# Mutating an Antibody Fv Against a Tail Protein

Our target was a tail protein: MKKTNTNTNSLINALLSRNKPTKVEIDGIDQPIYLRKITIGEQSALYKKVQTEEDTILNNSAYSILYSVCDENGEPMFTEADLPQIAQIDAGTVGELMDAIKKVNRFDEDEAELEKNS

Our starting Fv, with heavy chain (HC) and light chain (LC) each numbered sequentially: VH: QITLKESGPTLVKPTQTLTLTCSFSGFSLSTEGIAVGWIRQPPGKALEWLALINWDDYTSHTTSLKTRLTISKDTSKNQVVLTMTNMDPVDTATYYCARILLPYLFLIIEDMIWGQGTTVTVSS VL: ELVLTQPPSVSAAPGQKVTISCSGSSSIVGLLSFSWYQQLPGTAPKLLIYDNSRRRSGIPDRFSGSKSGTSATLGITGLQTGDEADYYCGTVGGNRNILVFGGGTELTVL

In silico complex, binder last:
């Protein structure tokens, strides 16, 4: 048997594994889109971007997309190098993505209740 | 129980400086995601946003009044102070302070609790 | 400059349903979340709906909100005479978290 690392490594991996991708559909997009929860480190970075930069609405949307959109295994689809192209997506499409991202980050809420009310 | 109360003069003359104090209880302005903002409403007219100060001292002001507004806080006294210079009769309004829960993720106001307001008349 | 446009007034009979619209002047509003406020006569506003459709704790489920594109809608079912008020939509609308309000809608219950 291989030696295993400390209990700390096992616990961290278990905690990280709770962030499983959610598949979503966007009208007019045939390619499947997967979203993961934004981490506490990413939330801190997003807060700083929103506070310090002139394009608050754009940065909130673009960085939320950057952090949340992943492949089916939860690996990031985009890097900061993609931000200029992300910024060219039309506001309607970004709005649909943002709505889906918000739902994923509130997954512990009553999703059935939220869907009935929206 | 969260409460907020506005205090200050109810009558000021044109060109004078208005100072309003928001005294609150039931929360701390040092708590992450908490802000206190000021909104006014001229008689029979719509609500108008004025200014905000948050837990980490970030402030914002409506663009049209930015040069006239100063907002500050005293966290130990649970108070926020709004100062508005060069008052004019068009500034006659009810002034509200409000506690705003705005954790900045996705730019969502998650809660907002208003004071009862104080009416300020600007008249010679 | 972001403008939120509401009808100046709406009316309906007790027990009926009414909707109040809120339209943004720019496509950027599609990126934002809407909130709704009730102001009863002579009182301070109170938050009804936030994040487009979520009711604040203690708000009855006959109040509902929705968003489509750059427009939001407040719905009130089972209309009561105590619902007569001014209703405002709002959003976080600019750099540095500037809050923007609509012009308000006066609801009359006939």
């Amino acid at each position: 048997m291989k030696k295993t690392n400390t209990n700390t490594n096992s616990l961290i991996n278990a905690l990280l594994s709770r962030n499983k991708p959610t598949k979503v559909e966007i009208d007019g997009i045939d390619q499947p889109i997967y979203l993961r929860k934004i981490t506490i480190g990413e939330q801190s970075a997003l807060y700083k971007k929103v506070q310090t930069e002139e394009d608050t609405i754009l940065n909130n949307s673009a960085y939320s997309i950057l952090y949340s959109v992943c492949d089916e295994n939860g690996e990031p689809m985009f890097t900061e190098a993609d931000l200029p192209q992300i910024a060219q997506i039309d506001a309607g499409t970004v709005g649909e993505l943002m709505d889906a991202i918000k739902k994923v980050n509130r997954f512990d809420e009553d999703e059935a209740e939220l869907e009935k009310n929206s | 129980q969260i409460t907020l109360k506005e205090s200050g003069p109810t009558l000021v003359k044109p060109t004078q400086t208005l100072t309003l104090t928001c005294s609150f209880s039931g929360f701390s302005l040092s708590t992450e995601g908490i802000a206190v903002g000021w909104i006014r409403q001229p008689p029979g007219k719509a609500l108008e946003w004025l200014a905000l100060i948050n837990w980490d001292d970030y402030t914002s002001h409506t663009t049209s009044l930015k040069t006239r507004l100063t907002i500050s806080k005293d966290t130990s006294k649970n108070q926020v102070v709004l100062t508005m210079t060069n008052m004019d009769p068009v500034d006659t309004a009810t002034y509200y302070c409000a506690r705003i829960l705005l954790p900045y993720l996705f730019l969502i106001i998650e809660d907002m609790i208003w004071g009862q307001g104080t009416t300020v008349t600007v008249s010679s | 400059e972001l403008v939120l446009t509401q009808p100046p007034s709406v009316s309906a009979a007790p027990g009926q349903k009414v909707t109040i619209s809120c339209s943004g002047s720019s496509s950027i509003v599609g990126l934002l979340s809407f909130s709704w406020y009730q102001q009863l006569p002579g009182t301070a506003p109170k938050l009804l709906i936030y994040d487009n459709s979520r009711r604040r704790s203690g708000i009855p489920d006959r109040f509902s909100g929705s968003k489509s594109g750059t427009s939001a809608t407040l719905g009130i079912t089972g209309l009561q005479t105590g619902d007569e008020a001014d209703y405002y939509c709002g959003t976080v609308g600019g750099n540095r978290n500037i809050l923007v309000f609509g012009g308000g809608t006066e609801l009359t219950v006939l």

Every structure and outcome here came from a model's predictions, and none was checked by experiment.

## 1. HC N54T

The model said HC N54T left the interface intact. In CDR-H2, the asparagine had only grazed target Y47, and threonine made no lasting contact, so there was probably little to lose. The starting design remained the incumbent, our best so far.

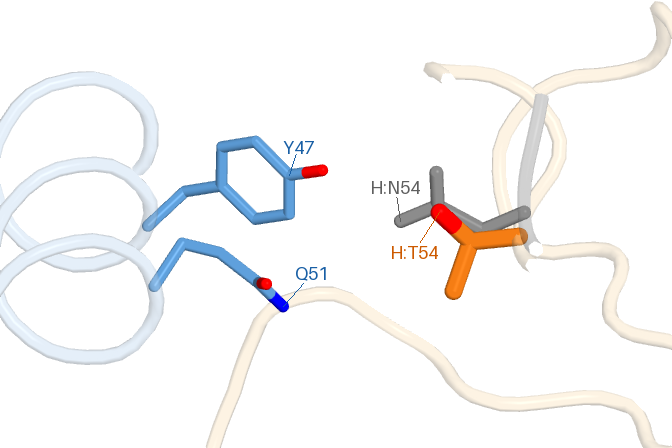
HC N54T near target Y47 and Q51, with the old side chain gray, the new one orange and target residues blue. In every panel, a dashed line is a polar contact in that particular model; only those that persist from model to model count as bonds in the text.

## 2. LC I28N and LC N95T

The LC I28N, N95T form was predicted to grip the target about as tightly, and the incumbent stayed. LC I28 in CDR-L1 gave up its packing against target I57, and LC N95 in CDR-L3 its faint contact with target E54 and T56. Meanwhile, HC N54 gained a hydrogen bond to target Y47, which may have offset those losses.

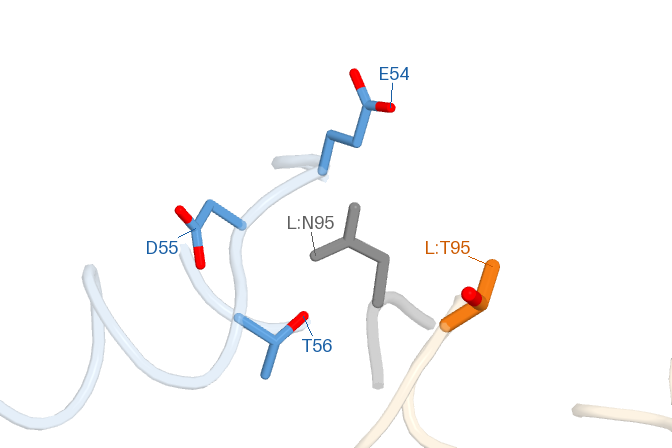
LC N95T beside target E54, D55 and T56.

## 3. HC L107G and LC N95T

HC L107G with LC N95T against this target: unfavorable, in the prediction. The CDR-H3 leucine had rested against target T56, I57 and N60, and the variant could not be placed reliably. Since LC N95T had just been tolerated in another pairing, suspicion fell on glycine, which removes the side chain and loosens the backbone.

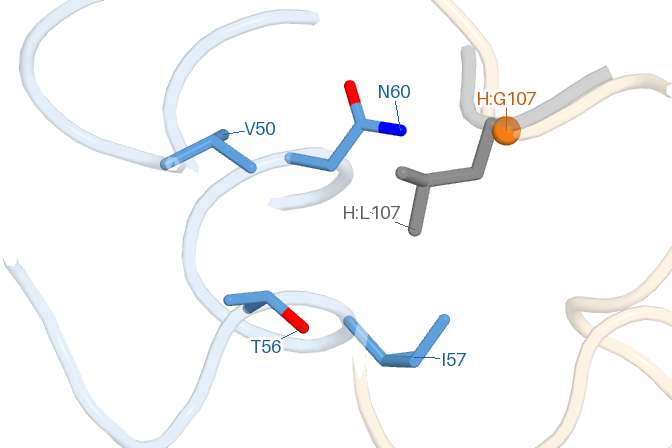
HC L107G with target V50, T56, I57 and N60.

## 4. HC F106D and LC S27V

By the model's reckoning, the HC F106D, LC S27V variant was a far weaker binder than the incumbent. The CDR-H3 phenylalanine had nestled among target I38, S64, M98, I101, K102 and N105, while the CDR-L1 serine merely brushed target A91. No trustworthy complex emerged. Forcing a charge into a largely hydrophobic site was the likelier cause, though the mutations were not separated.

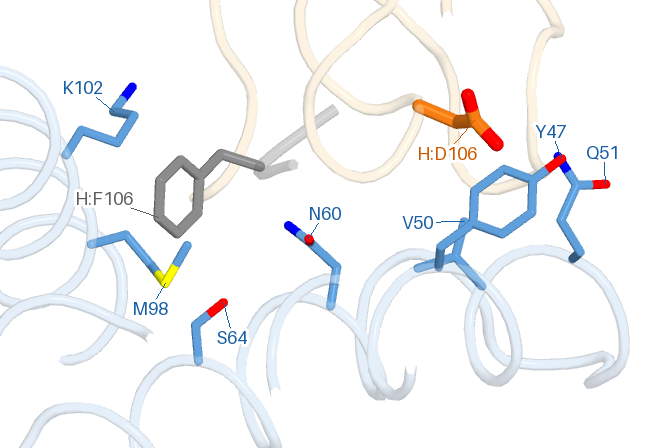
HC F106D, overlaid on the earlier design's pose, with target residues including N60, S64, M98 and K102.

## 5. LC N95D

For this binder, LC N95D was computed to be binding-neutral, and it was not kept. Asparagine had skimmed target E54 and T56; aspartate skimmed only T56. With so little contact, an extra negative charge was apparently tolerable even beside an acidic loop.

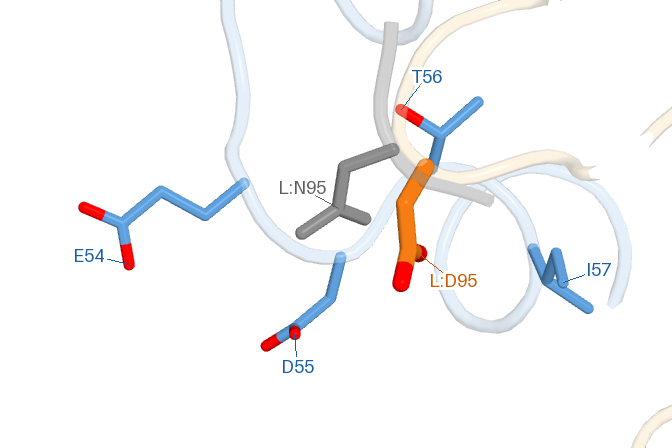
LC N95D alongside target E54, D55, T56 and I57.

## 6. LC S53W and LC N95R

According to the model, LC S53W with LC N95R weakened the interface. LC S53 in CDR-L2 had no persistent target contact, and LC N95 lay lightly against target E54 and T56. You might have expected arginine to suit that acidic neighborhood, but the variant's placement was uncertain. Either bulky newcomer could have been responsible; the contacts did not tell us which.

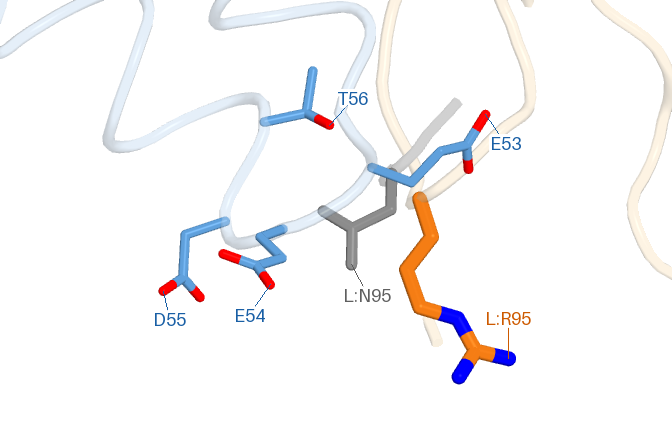
LC N95R near target E53, E54, D55 and T56.

## 7. LC D51Q

The LC D51Q form gripped the target less tightly in the model. This CDR-L2 aspartate had formed salt bridges with target K102 and R106. We had no dependable picture of the variant, but neutral glutamine cannot form a salt bridge, so the missing charge was a plausible explanation.

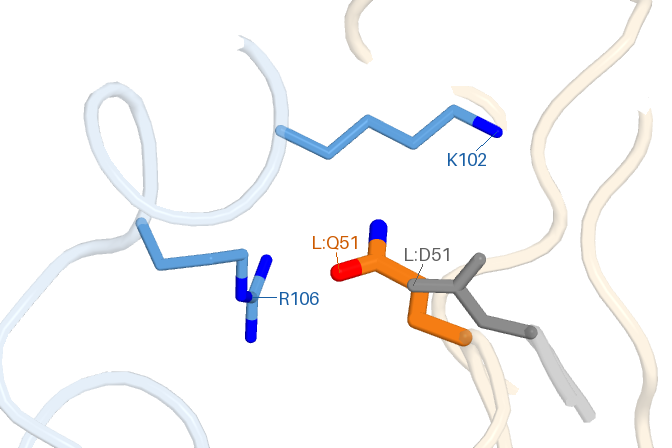
LC D51Q with target K102 and R106.

## 8. HC I108F

For HC I108F, the predicted verdict was unfavorable. The CDR-H3 isoleucine had leaned on target K102, and with phenylalanine the model found no convincing arrangement. Both side chains are hydrophobic, so the trouble may have been the ring's size and shape.

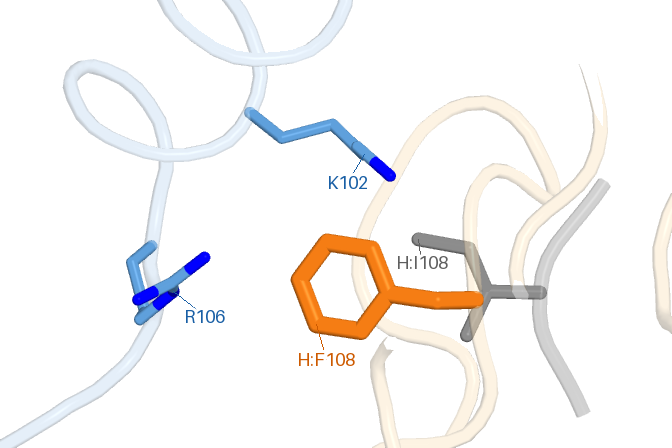
HC I108F beside target K102 and R106.

## 9. HC L105E

As the model reckoned it, HC L105E made a weaker binder than the incumbent, still our starting design. This CDR-H3 leucine had packed against Q43 and L46 on a target helix. Where glutamate would sit was unclear, but shielding its charge from water there would probably have been costly.

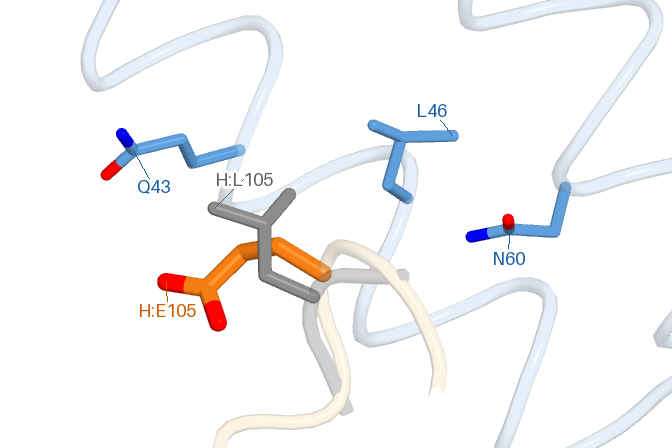
HC L105E with target Q43, L46 and N60.

## 10. LC N97V

For this binder, LC N97V was predicted to help binding, and the variant became the incumbent. In CDR-L3, asparagine had grazed target V50; valine grazed both V50 and T56. Elsewhere, HC Y104 gained packing against target V50, and a backbone hydrogen bond to target N60 passed from HC F106 to HC Y104. The small nonpolar side chain may thus have acted indirectly, by settling CDR-H3.

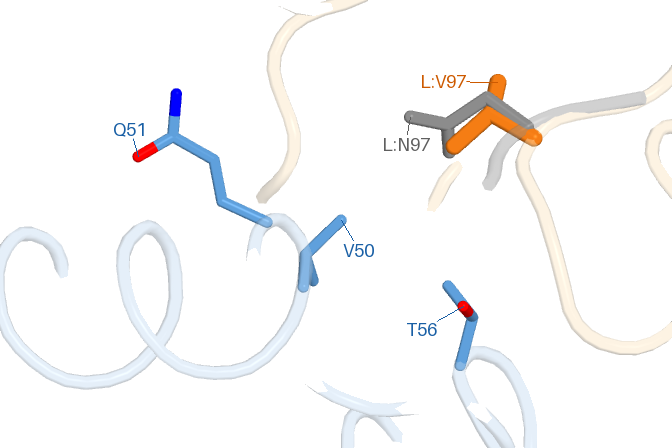
LC N97V near target V50, Q51 and T56.

## 11. HC L101G and HC L107Y

The model said HC L101G with HC L107Y greatly weakened the interface. Of these CDR-H3 leucines, only HC L107 had steadily engaged the target, at T56, I57 and N60. The variant had no reliable binding geometry. Tyrosine may have crowded that patch, glycine may have unsettled the loop, or both.

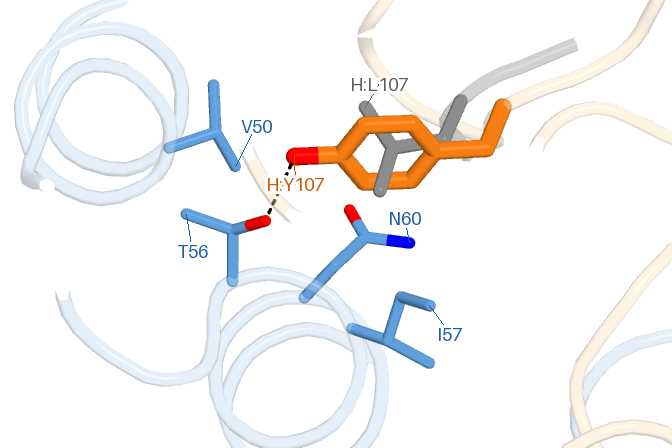
HC L107Y among target V50, T56, I57 and N60.

## 12. HC F106H and HC L107S

The HC F106H, L107S form was expected to hold the target far less tightly. In the incumbent, the phenylalanine met target I38, M98, I101, K102 and N105, and the leucine met target T56, I57 and N60. The new contacts could not be assigned with confidence, but two smaller, more polar residues presumably sacrificed much of that hydrophobic packing.

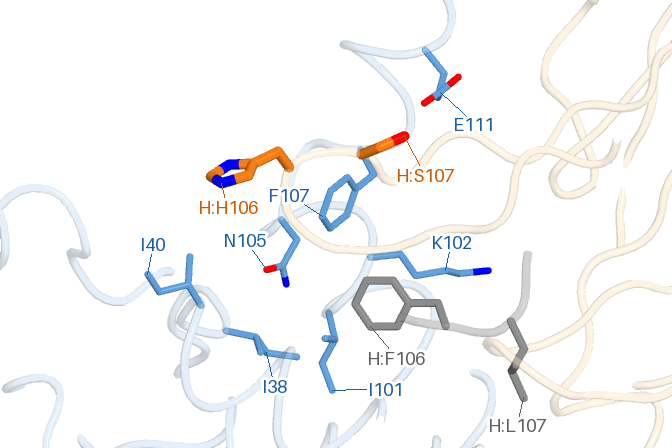
HC F106H and HC L107S, superimposed on the earlier design's pose, with target residues including I38, I101, K102 and N105.

## 13. HC Y104F and LC R56K

HC Y104F with LC R56K: no appreciable predicted effect, and no change of incumbent. In CDR-H3, phenylalanine preserved the packing against target Y47 and V50 and the backbone hydrogen bond to target N60, losing only the contact with target Q51. The tyrosine hydroxyl therefore looked dispensable. Neither residue at LC 56, in CDR-L2, engaged the target consistently.

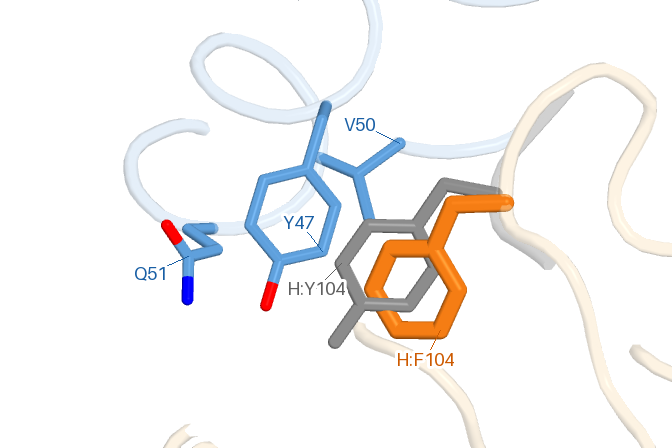
HC Y104F with target Y47, V50 and Q51.

## 14. HC P103N and LC L31I

By the model's reckoning, the HC P103N, LC L31I variant was a stronger binder, and it replaced the incumbent. HC 103 in CDR-H3 made no lasting target contact before or after, and the CDR-L1 isoleucine met target I57, A91 and V94, as leucine had.

The differences lay elsewhere. HC N54 gained a hydrogen bond to target Y47, HC Y58 reached target V50, and the HC L105 backbone bonded to target N60, although HC F106 lost target I38. Removing proline may have let the loop adjust, but we could not credit either mutation alone.

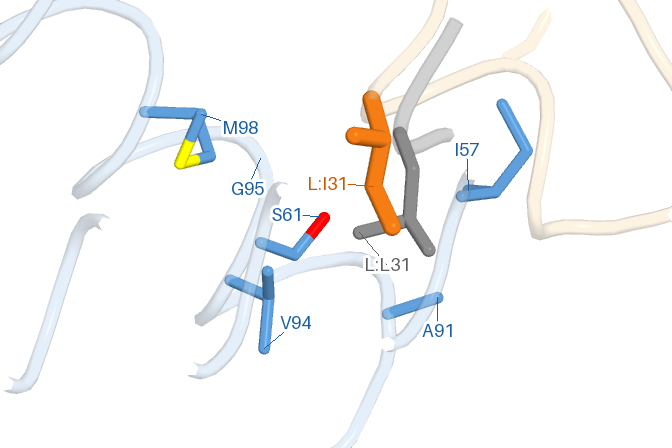
LC L31I with target residues including I57, A91 and V94.

## 15. HC F106L

For this binder, HC F106L severely hindered predicted binding. Phenylalanine had spanned target M98, I101, K102 and N105; leucine reached only K102. Hydrogen bonds from HC D56 to target Q51 and from the LC N95 backbone to target T56 also disappeared, while LC R54 gained a salt bridge to target E109. Here the position was changed on its own, and being hydrophobic was apparently not enough without the ring's breadth.

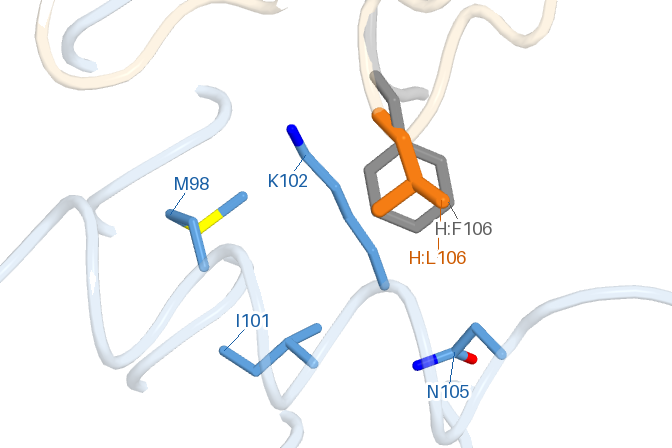
HC F106L with target M98, I101, K102 and N105.

## 16. HC N54D and LC G30S

The model said HC N54D with LC G30S strengthened the interface, and both were kept. The CDR-H2 aspartate retained asparagine's hydrogen bond to target Y47. In CDR-L1, glycine had only brushed target G95, whereas serine packed against target A91. LC S33 gained a hydrogen bond to target K102, and HC D56 traded its hydrogen bond to target Y47 for a backbone one to target Q51. A charged acceptor or the added packing could have explained the gain.

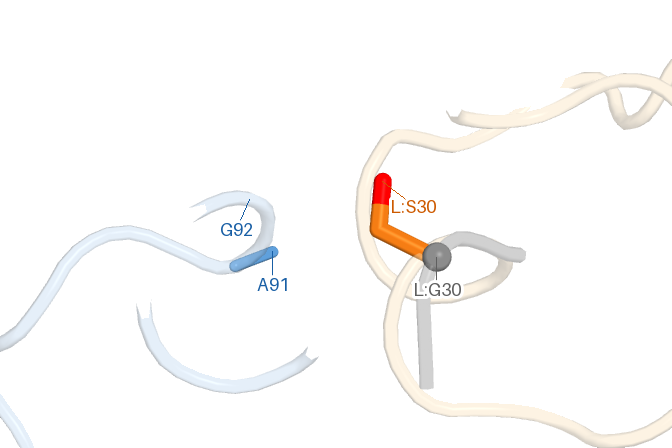
LC G30S beside target A91 and G92.

## What this target wanted

That last variant was the best overall, with far better predicted binding than the start. It carried HC N54D and P103N, together with LC G30S, L31I and N97V.

Its sequence was: VH: QITLKESGPTLVKPTQTLTLTCSFSGFSLSTEGIAVGWIRQPPGKALEWLALIDWDDYTSHTTSLKTRLTISKDTSKNQVVLTMTNMDPVDTATYYCARILLNYLFLIIEDMIWGQGTTVTVSS VL: ELVLTQPPSVSAAPGQKVTISCSGSSSIVSILSFSWYQQLPGTAPKLLIYDNSRRRSGIPDRFSGSKSGTSATLGITGLQTGDEADYYCGTVGGNRVILVFGGGTELTVL

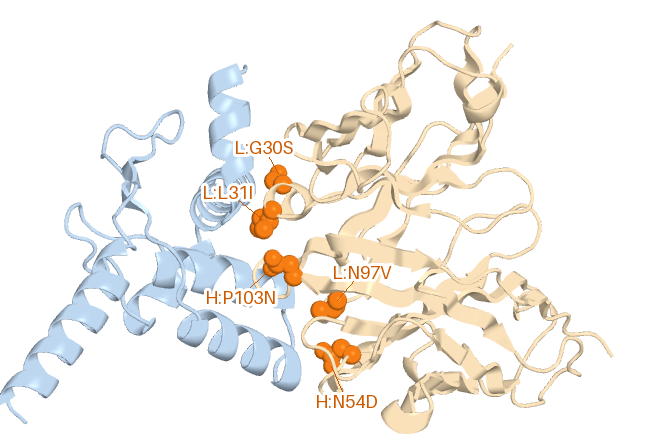
The final complex, with the target pale blue, the binder pale orange and side chains that differ from the start as orange spheres.

So what did the predictions favor? Above all, they favored a hydrophobic CDR-H3: an aromatic ring at HC 104 against target Y47 and V50, leucine at HC 105 by target Q43, phenylalanine at HC 106 against the target helix bearing M98 and I101, and leucine at HC 107 by target I57. Backbone hydrogen bonds tied this loop to target N60.

Around that core, they favored a hydrogen-bond acceptor at HC 54 for target Y47 and a negative charge at LC 51 for target K102. Valine suited LC 97, while serine at LC 30, isoleucine at LC 31 and asparagine at HC 103 were supported only as members of pairs.

The changes to avoid were shrinking HC F106, putting charge into the hydrophobic core, neutralizing LC D51 and enlarging HC I108 to a ring. Paired mutations also cautioned against replacing HC L107, and against adding bulk at LC 53 and LC 95 together.